Client: How does an antibody grip a site where hydrophobic side chains lie among charged ones, across several strands and a tail ending in glutamate? My target is an RNA-binding S4 domain-containing protein from Alphaproteobacteria.

Target sequence: MDRQRLDKWLWHARVVKTRTDAAALVAKGRVRINGARQTSPGHAVKAGEVLTITLDSRVRILKITGFAERRGDSAAARAIYVDLQPAPE

Starting antibody Fv: VH: QVQLVQSGAEVKKPGSSVKVSCKASGGTFFDKYVHWVRQAPGQGLEWMGGILPKYGTTDYNQRFKGRVTITADESTSTAYMELSSLRSEDTAVYYCAREPKGNGDLKLLYYWGQGTLVTVSS VL: DIVMTQTPLSLSVTPGQPASISCRSSQSLKNSLGIDYLHWYLQKPGQSPQLLIYFAVIQQSGVPDRFSGSGSGTDFTLKISRVEAEDVGVYYCMQALQYPYTFGQGTKLEIK

The two are predicted to dock like this:
Amino acid sequence: MDRQRLDKWLWHARVVKTRTDAAALVAKGRVRINGARQTSPGHAVKAGEVLTITLDSRVRILKITGFAERRGDSAAARAIYVDLQPAPE
Amino acid sequence: QVQLVQSGAEVKKPGSSVKVSCKASGGTFFDKYVHWVRQAPGQGLEWMGGILPKYGTTDYNQRFKGRVTITADESTSTAYMELSSLRSEDTAVYYCAREPKGNGDLKLLYYWGQGTLVTVSS
Amino acid sequence: DIVMTQTPLSLSVTPGQPASISCRSSQSLKNSLGIDYLHWYLQKPGQSPQLLIYFAVIQQSGVPDRFSGSGSGTDFTLKISRVEAEDVGVYYCMQALQYPYTFGQGTKLEIK
Repeated sequence: MDRQRLDKWLWHARVVKTRTDAAALVAKGRVRINGARQTSPGHAVKAGEVLTITLDSRVRILKITGFAERRGDSAAARAIYVDLQPAPE
Repeated sequence: QVQLVQSGAEVKKPGSSVKVSCKASGGTFFDKYVHWVRQAPGQGLEWMGGILPKYGTTDYNQRFKGRVTITADESTSTAYMELSSLRSEDTAVYYCAREPKGNGDLKLLYYWGQGTLVTVSS
Repeated sequence: DIVMTQTPLSLSVTPGQPASISCRSSQSLKNSLGIDYLHWYLQKPGQSPQLLIYFAVIQQSGVPDRFSGSGSGTDFTLKISRVEAEDVGVYYCMQALQYPYTFGQGTKLEIK
């Protein structure tokens, strides 16, 4: 698997609790791919792309390193990205 | 808010040494690299070296040929850069900069001090 | 040492017009995970450098949307879609893949 829908990937990565929430997040313009805003939840993402995700309480910055066939646990989610986010202090 | 506050400007004679301080507040000091970058008047930025205070690990730019010594004092959250055998070419603004807190290897100069002018003249 | 080459070294732009700054490295800036260790800084007149873009494409918090970074490997670009008066200063790219960290020569941006 070398690509996946943006909304599905966000859900598999456990950025949000439901796929509906993932699609809404994207449609609201809260996600950037390599710095460019993407509003299509069905947009295909690829390994190596960097997502900037603006959530209500925090920002996530994730480099895509893989794709899951199904939504797994937290360890499975962490296996498909590298976290590039500076942490709050 | 994380702040890096540097010591004041200095005027030095050739052949002497200068030690610039960089005091950190409002964040983590111990386990993140502090780097030193200088800028000669009208010139670009030049990385000098850095320290990871937790282990005392230092890394230096070889172009300074051992004239630079970087240290840290955890009790005061202060990093120091000492440059010896000063030359007129060492006249510059000296900045400290700290890497950010985060997961993984975030090698970037994220927080910056205000800069310290060191003037070397006869 | 990794050599960083910026072009142009000076840029004079009419307000509201775009600007583009190129940065080329003498070798790939990708680590083993494919992360580009290329960062962009702005030094406004009389100020310390400030982070604009990190890992080639990520906007720092508080940086206006008109700033964007692109590129990978050895060729990188900083774009300002519509230059404003507050954007004046010197722009630097820097590689952080390996020591010594090295900067481009800087690009001075002025308003025409």

Consultant: It has to cover nonpolar surface while leaving polar groups access to partners or water. Every structure and binding effect here comes from computation rather than measurement. Numbering is sequential along each chain, and residues without a heavy-chain or light-chain label are the target's. Each round is built on and compared with the reference, the best design so far.

Client: Heavy-chain G27 only grazes the target's terminal E89. Does G27F reduce binding?

Consultant: No, predicted binding holds. The ring also just grazes E89, apparently adding little, and the heavy-chain T28 backbone loses its hydrogen bond there. The start remains the reference.

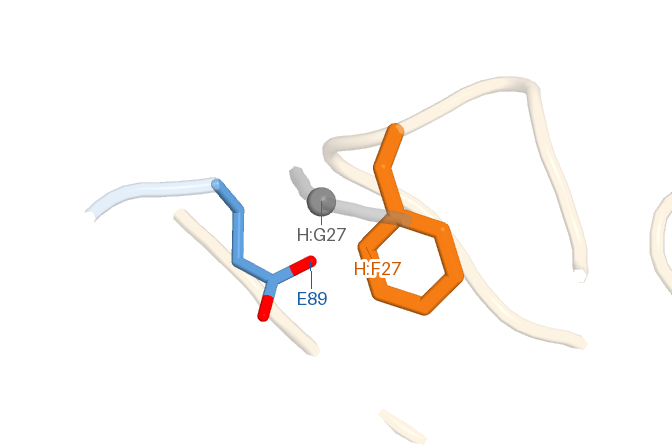
Heavy-chain G27F beside target E89, with the old side chain gray, the new one orange and target residues blue. These views use one predicted model apiece and draw its polar contacts as dashes; some don't hold up in repeat predictions, and the text doesn't count them.

Client: Heavy-chain R98 forms a salt bridge with E89, and light-chain L33 brushes K63 and V82. How's binding affected by heavy-chain R98L + light-chain L33K?

Consultant: It isn't, really, in the predictions, so the reference stays. The new leucine has no stable contact, and the lysine remains peripheral. Heavy-chain K32 now pairs with E89, which may compensate.

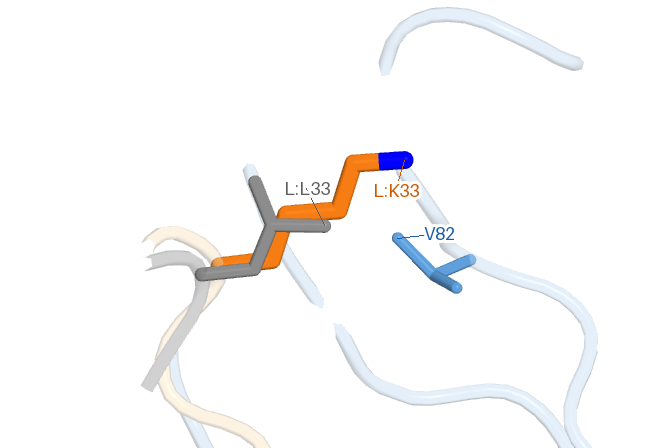
Light-chain L33K with target V82.

Client: Heavy-chain Y111 lies against E89 and hydrogen-bonds to it. Would Y111W be preferred over the reference?

Consultant: No, neither is predicted to bind better, and tyrosine stays. Tryptophan scarcely reaches E89, and the heavy-chain T28 bond goes too, suggesting these contacts are dispensable.

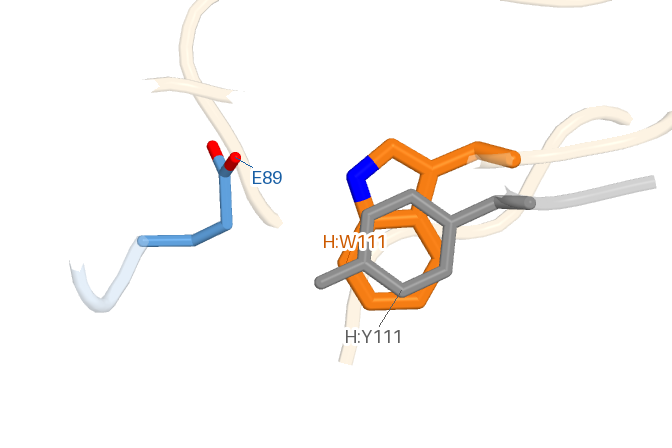
Heavy-chain Y111W with target E89.

Client: Light-chain I35 rests against K63, and light-chain F55 against L84. What is the net effect of I35Q + F55I?

Consultant: A large loss in predicted binding. No reliable bound arrangement emerges, so there are no new contacts to interpret. Reduced hydrophobic cover is plausible, but neither mutation can be singled out.

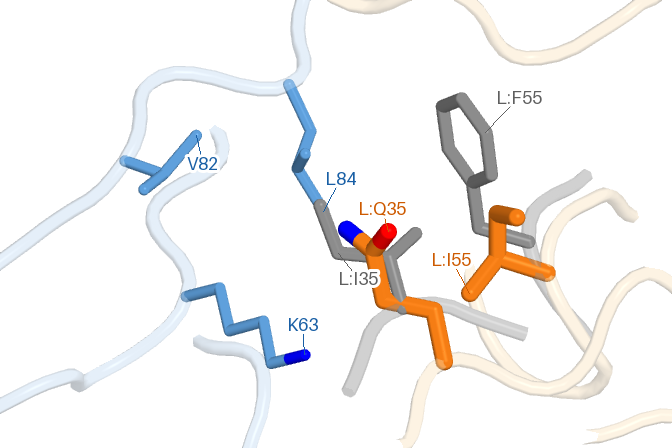
Light-chain I35Q + F55I with target K63, V82 and L84.

Client: Heavy-chain G104, in CDR-H3, has no lasting target contact. Does G104S reduce binding?

Consultant: No, it increases predicted binding, and this variant becomes the reference. Serine hydrogen-bonds to the D83 backbone, probably anchoring the loop to that strand.

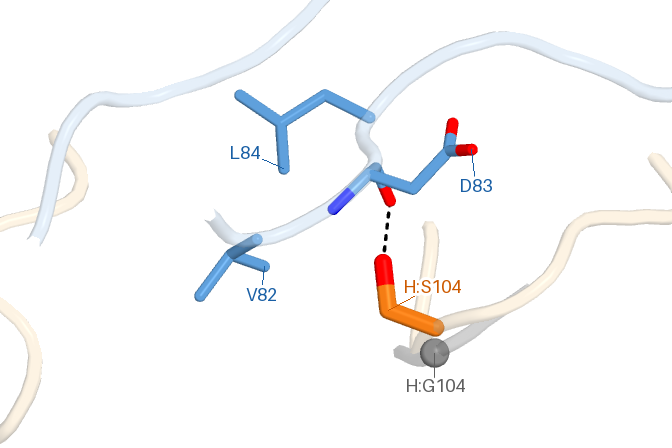
Heavy-chain G104S with target V82, D83 and L84.

Client: Next door, heavy-chain N103 sits against D83 and hydrogen-bonds to it. How's binding affected by N103R?

Consultant: Hardly at all, as modelled, so asparagine stays. Arginine only skims V82 and D83, and heavy-chain S104 loses its bond. An opposite charge doesn't guarantee a salt bridge, though the contacts don't explain why binding holds.

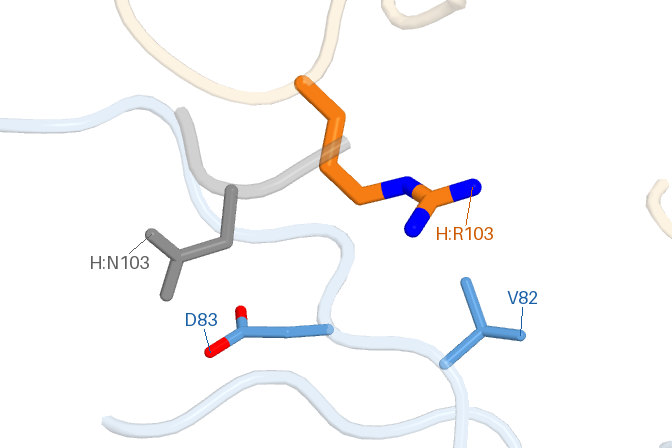
Heavy-chain N103R with target V82 and D83.

Client: Heavy-chain K101 bonds backbone to backbone with A87 and leans on A87 and E89, while heavy-chain G102 brushes Q85 and A87. Would K101H + G102A be preferred?

Consultant: No, the reference is predicted to bind far better. The variant cannot be placed confidently on the target. Either mutation might disturb the loop shape that aligns the backbones.

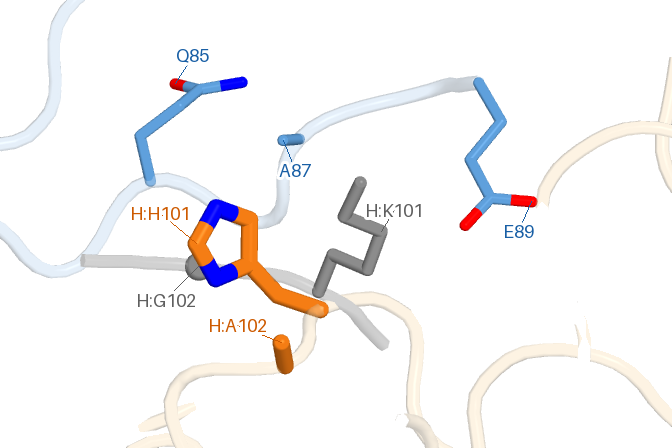
Heavy-chain K101H + G102A with target Q85, A87 and E89.

Client: In CDR-L1, light-chain L33 skims K63 and V82, and light-chain D36 has no stable contact. What is the net effect of L33K + D36E?

Consultant: A net gain in predicted binding, so both carry forward. The lysine only brushes K63, T65 and V82, and the glutamate finds no steady partner. Light-chain I35 gains packing against L84, while light-chain D65 loses its salt bridge to R37. The loop may settle better, but neither mutation earns sole credit.

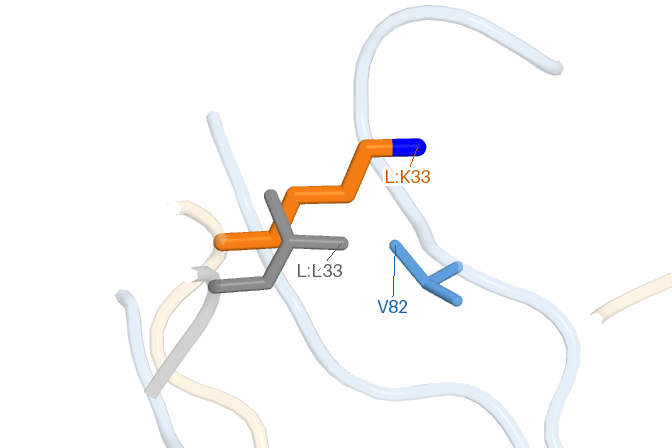
Light-chain L33K with target V82.

Client: Heavy-chain L106 nestles against L84 and P86. Does L106Y reduce binding?

Consultant: Yes, it reduces predicted binding. Tyrosine lies along L84, Q85 and P86 and hydrogen-bonds to the L84 and Q85 backbone. However, heavy-chain P100 loses packing against P86, heavy-chain N103 against D83, and light-chain I35 against V82. The ring probably displaces its neighbours.

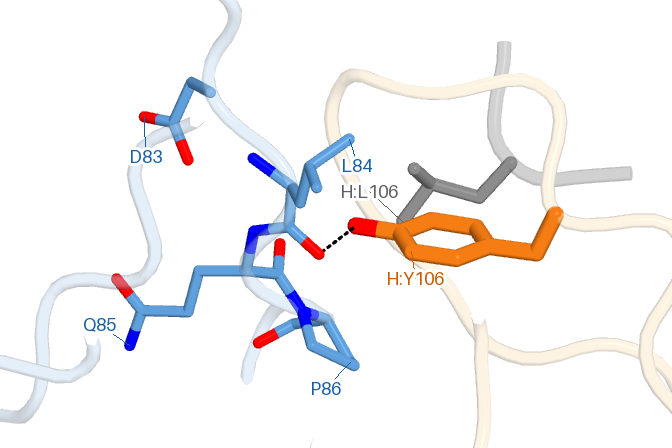
Heavy-chain L106Y with target D83, L84, Q85 and P86.

Client: Heavy-chain G26 grazes E89, and light-chain V57, in CDR-L2, sits against N34 and V50. How's binding affected by heavy-chain G26N + light-chain V57T?

Consultant: Negatively, the predictions say. The asparagine has no stable contact, and heavy-chain K101 replaces heavy-chain T28 in bonding to E89. Threonine keeps N34 but loses V50. Its hydroxyl may suit that nonpolar neighbour poorly, though either mutation could be responsible.

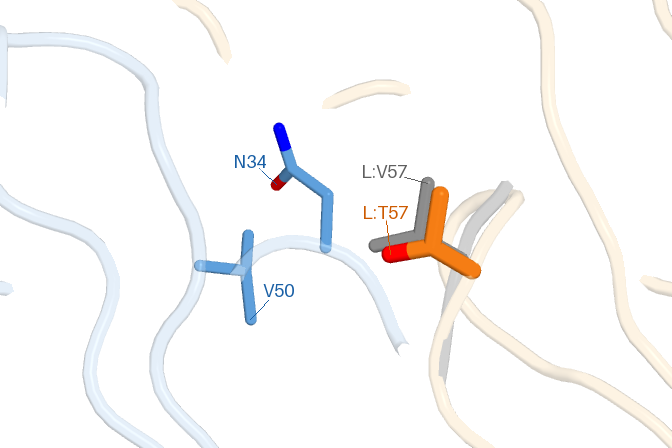
Light-chain V57T with target N34 and V50.

Client: Take that same valine against N34 and V50. Would light-chain V57S alone be preferred?

Consultant: No, the reference is expected to bind better. Serine scarcely reaches either residue, and light-chain I35 loses its packing against L84. This position seems to need valine's nonpolar bulk.

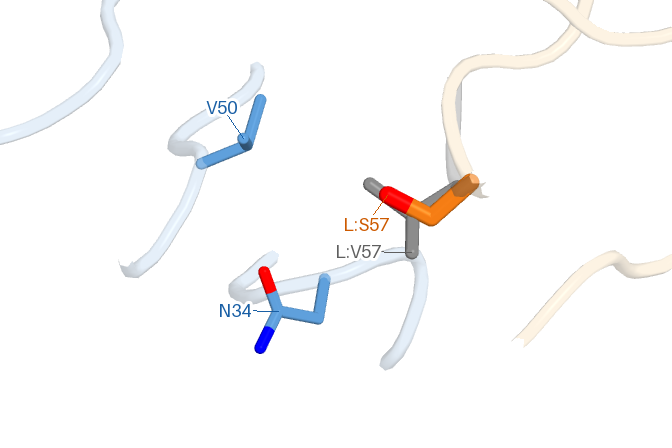
Light-chain V57S with target N34 and V50.

Client: Back at heavy-chain L106, against L84 and P86, what is the net effect of L106W?

Consultant: A large computed loss in binding. Tryptophan covers L84, Q85 and P86, but heavy-chain N103 loses its hold on D83. Light-chain D65 regains R37 without rescuing the design. As with tyrosine, the ring looks too bulky.

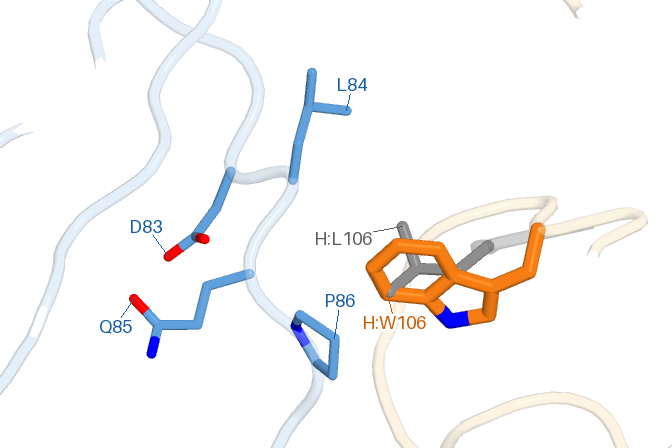
Heavy-chain L106W with target D83, L84, Q85 and P86.

Client: Heavy-chain P100 rests on P86. Does P100F reduce binding?

Consultant: Yes, predicted binding falls sharply. Phenylalanine reaches P86, A87 and E89, but heavy-chain Y110 loses its packing against P86, and heavy-chain T28 and K101 lose contacts with E89. Proline's compact, rigid ring probably keeps CDR-H3 fitted to the tail.

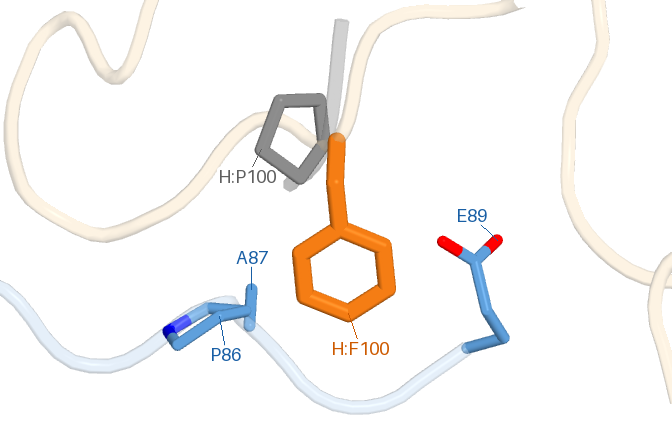
Heavy-chain P100F with target P86, A87 and E89.

Client: With heavy-chain L106 against L84 and P86, and heavy-chain Y111 bonded to E89, how's binding affected by L106K + Y111H?

Consultant: Very negatively, as modelled. Lysine bonds to the D83 backbone and lies along L84 and Q85 but leaves P86. Histidine only grazes E89, and heavy-chain N103 loses D83. A charge on the hydrophobic patch is a plausible cause, though it isn't isolated here.

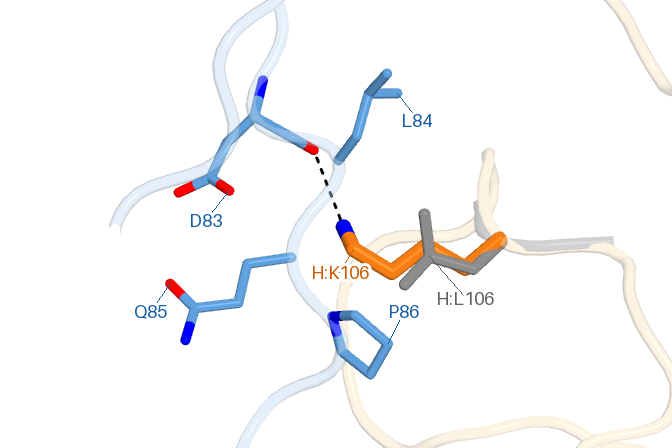
Heavy-chain L106K with target D83, L84, Q85 and P86.

Client: Light-chain I35 now fits against K63, V82 and L84. Would I35V be preferred?

Consultant: Yes, it is predicted to bind better and becomes the reference. Valine keeps those contacts, and light-chain K33 settles onto V82. Trimming one carbon may let the loop sit closer.

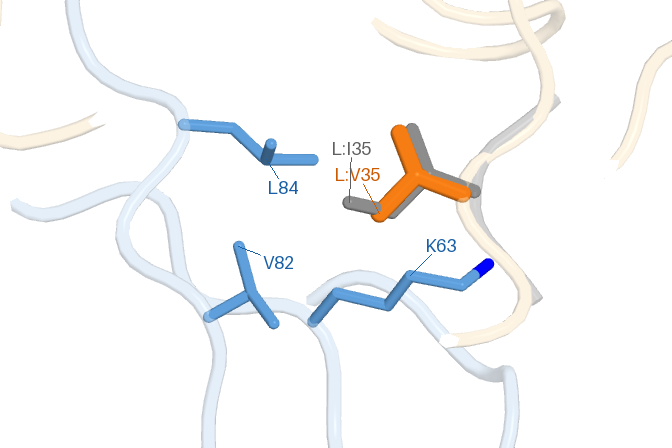
Light-chain I35V with target K63, V82 and L84.

Client: Heavy-chain S104 bonds to the D83 backbone, and light-chain E36 now brushes K63. What is the net effect of heavy-chain S104G + light-chain E36D?

Consultant: A net loss in predicted binding. Neither replacement holds a contact, and heavy-chain N103's bond to D83 goes, along with some packing on P86 and V82. Light-chain K30 also approaches the like-charged K63. Lost anchoring and repulsion may both contribute.

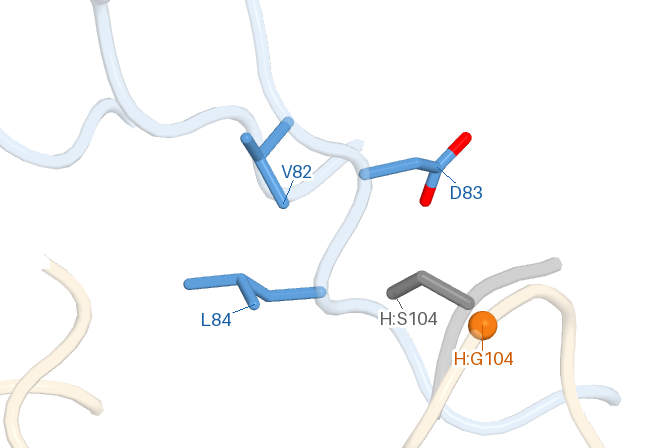
Heavy-chain S104G with target V82, D83 and L84.

Client: Heavy-chain Y110 lies against P86. Does Y110V reduce binding?

Consultant: Yes, predicted binding drops. Valine makes no stable contact, and heavy-chain N103 and S104 lose their bonds to D83. Aromatic rings pack well against proline, and valine is probably too short.

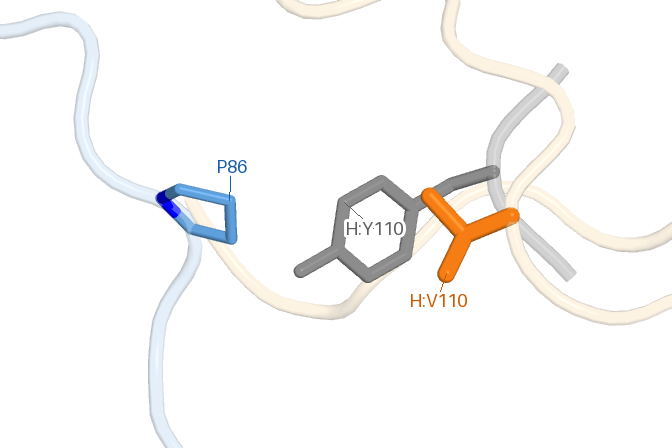
Heavy-chain Y110V with target P86.

Client: Which design comes out best overall?

Consultant: The one carrying heavy-chain G104S and light-chain L33K + I35V + D36E. It is predicted to bind far better than the start, with a confidently modelled interface.

Its sequence: VH: QVQLVQSGAEVKKPGSSVKVSCKASGGTFFDKYVHWVRQAPGQGLEWMGGILPKYGTTDYNQRFKGRVTITADESTSTAYMELSSLRSEDTAVYYCAREPKGNSDLKLLYYWGQGTLVTVSS VL: DIVMTQTPLSLSVTPGQPASISCRSSQSLKNSKGVEYLHWYLQKPGQSPQLLIYFAVIQQSGVPDRFSGSGSGTDFTLKISRVEAEDVGVYYCMQALQYPYTFGQGTKLEIK

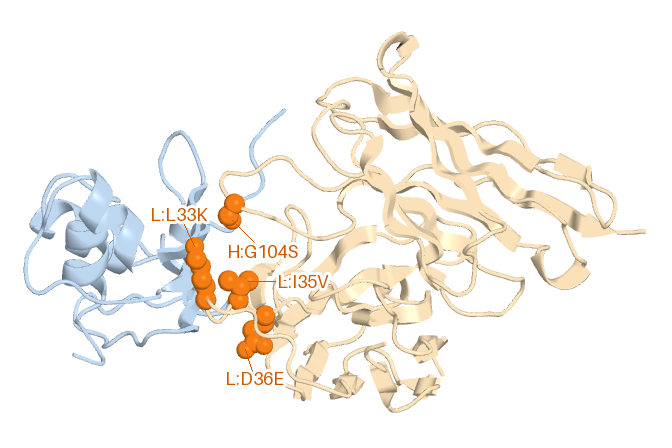
The final complex, with the target pale blue, the binder pale orange and side chains that differ from the start as orange spheres.

Client: So what does this target want from a binder?

Consultant: The predictions favor snug nonpolar cover over V82, L84 and P86: leucine at heavy-chain 106, proline at heavy-chain 100, an aromatic ring at heavy-chain 110 and a compact valine at light-chain 35. Light-chain F55 and I58 also cover L84, though neither is varied alone. Beside V50, light-chain 57 favors valine over serine.

At the rim, they favor a serine at heavy-chain 104 bonding to the D83 backbone, and light-chain K33 and E36 as a pair. Contacts with E89 appear more forgiving. They argue against large rings at heavy-chain 100 or 106 and, less certainly, against added charge or polarity on the hydrophobic patch or changing heavy-chain K101 and G102 together. Extra contacts are not expected to help when the new side chain pushes its neighbours off the target.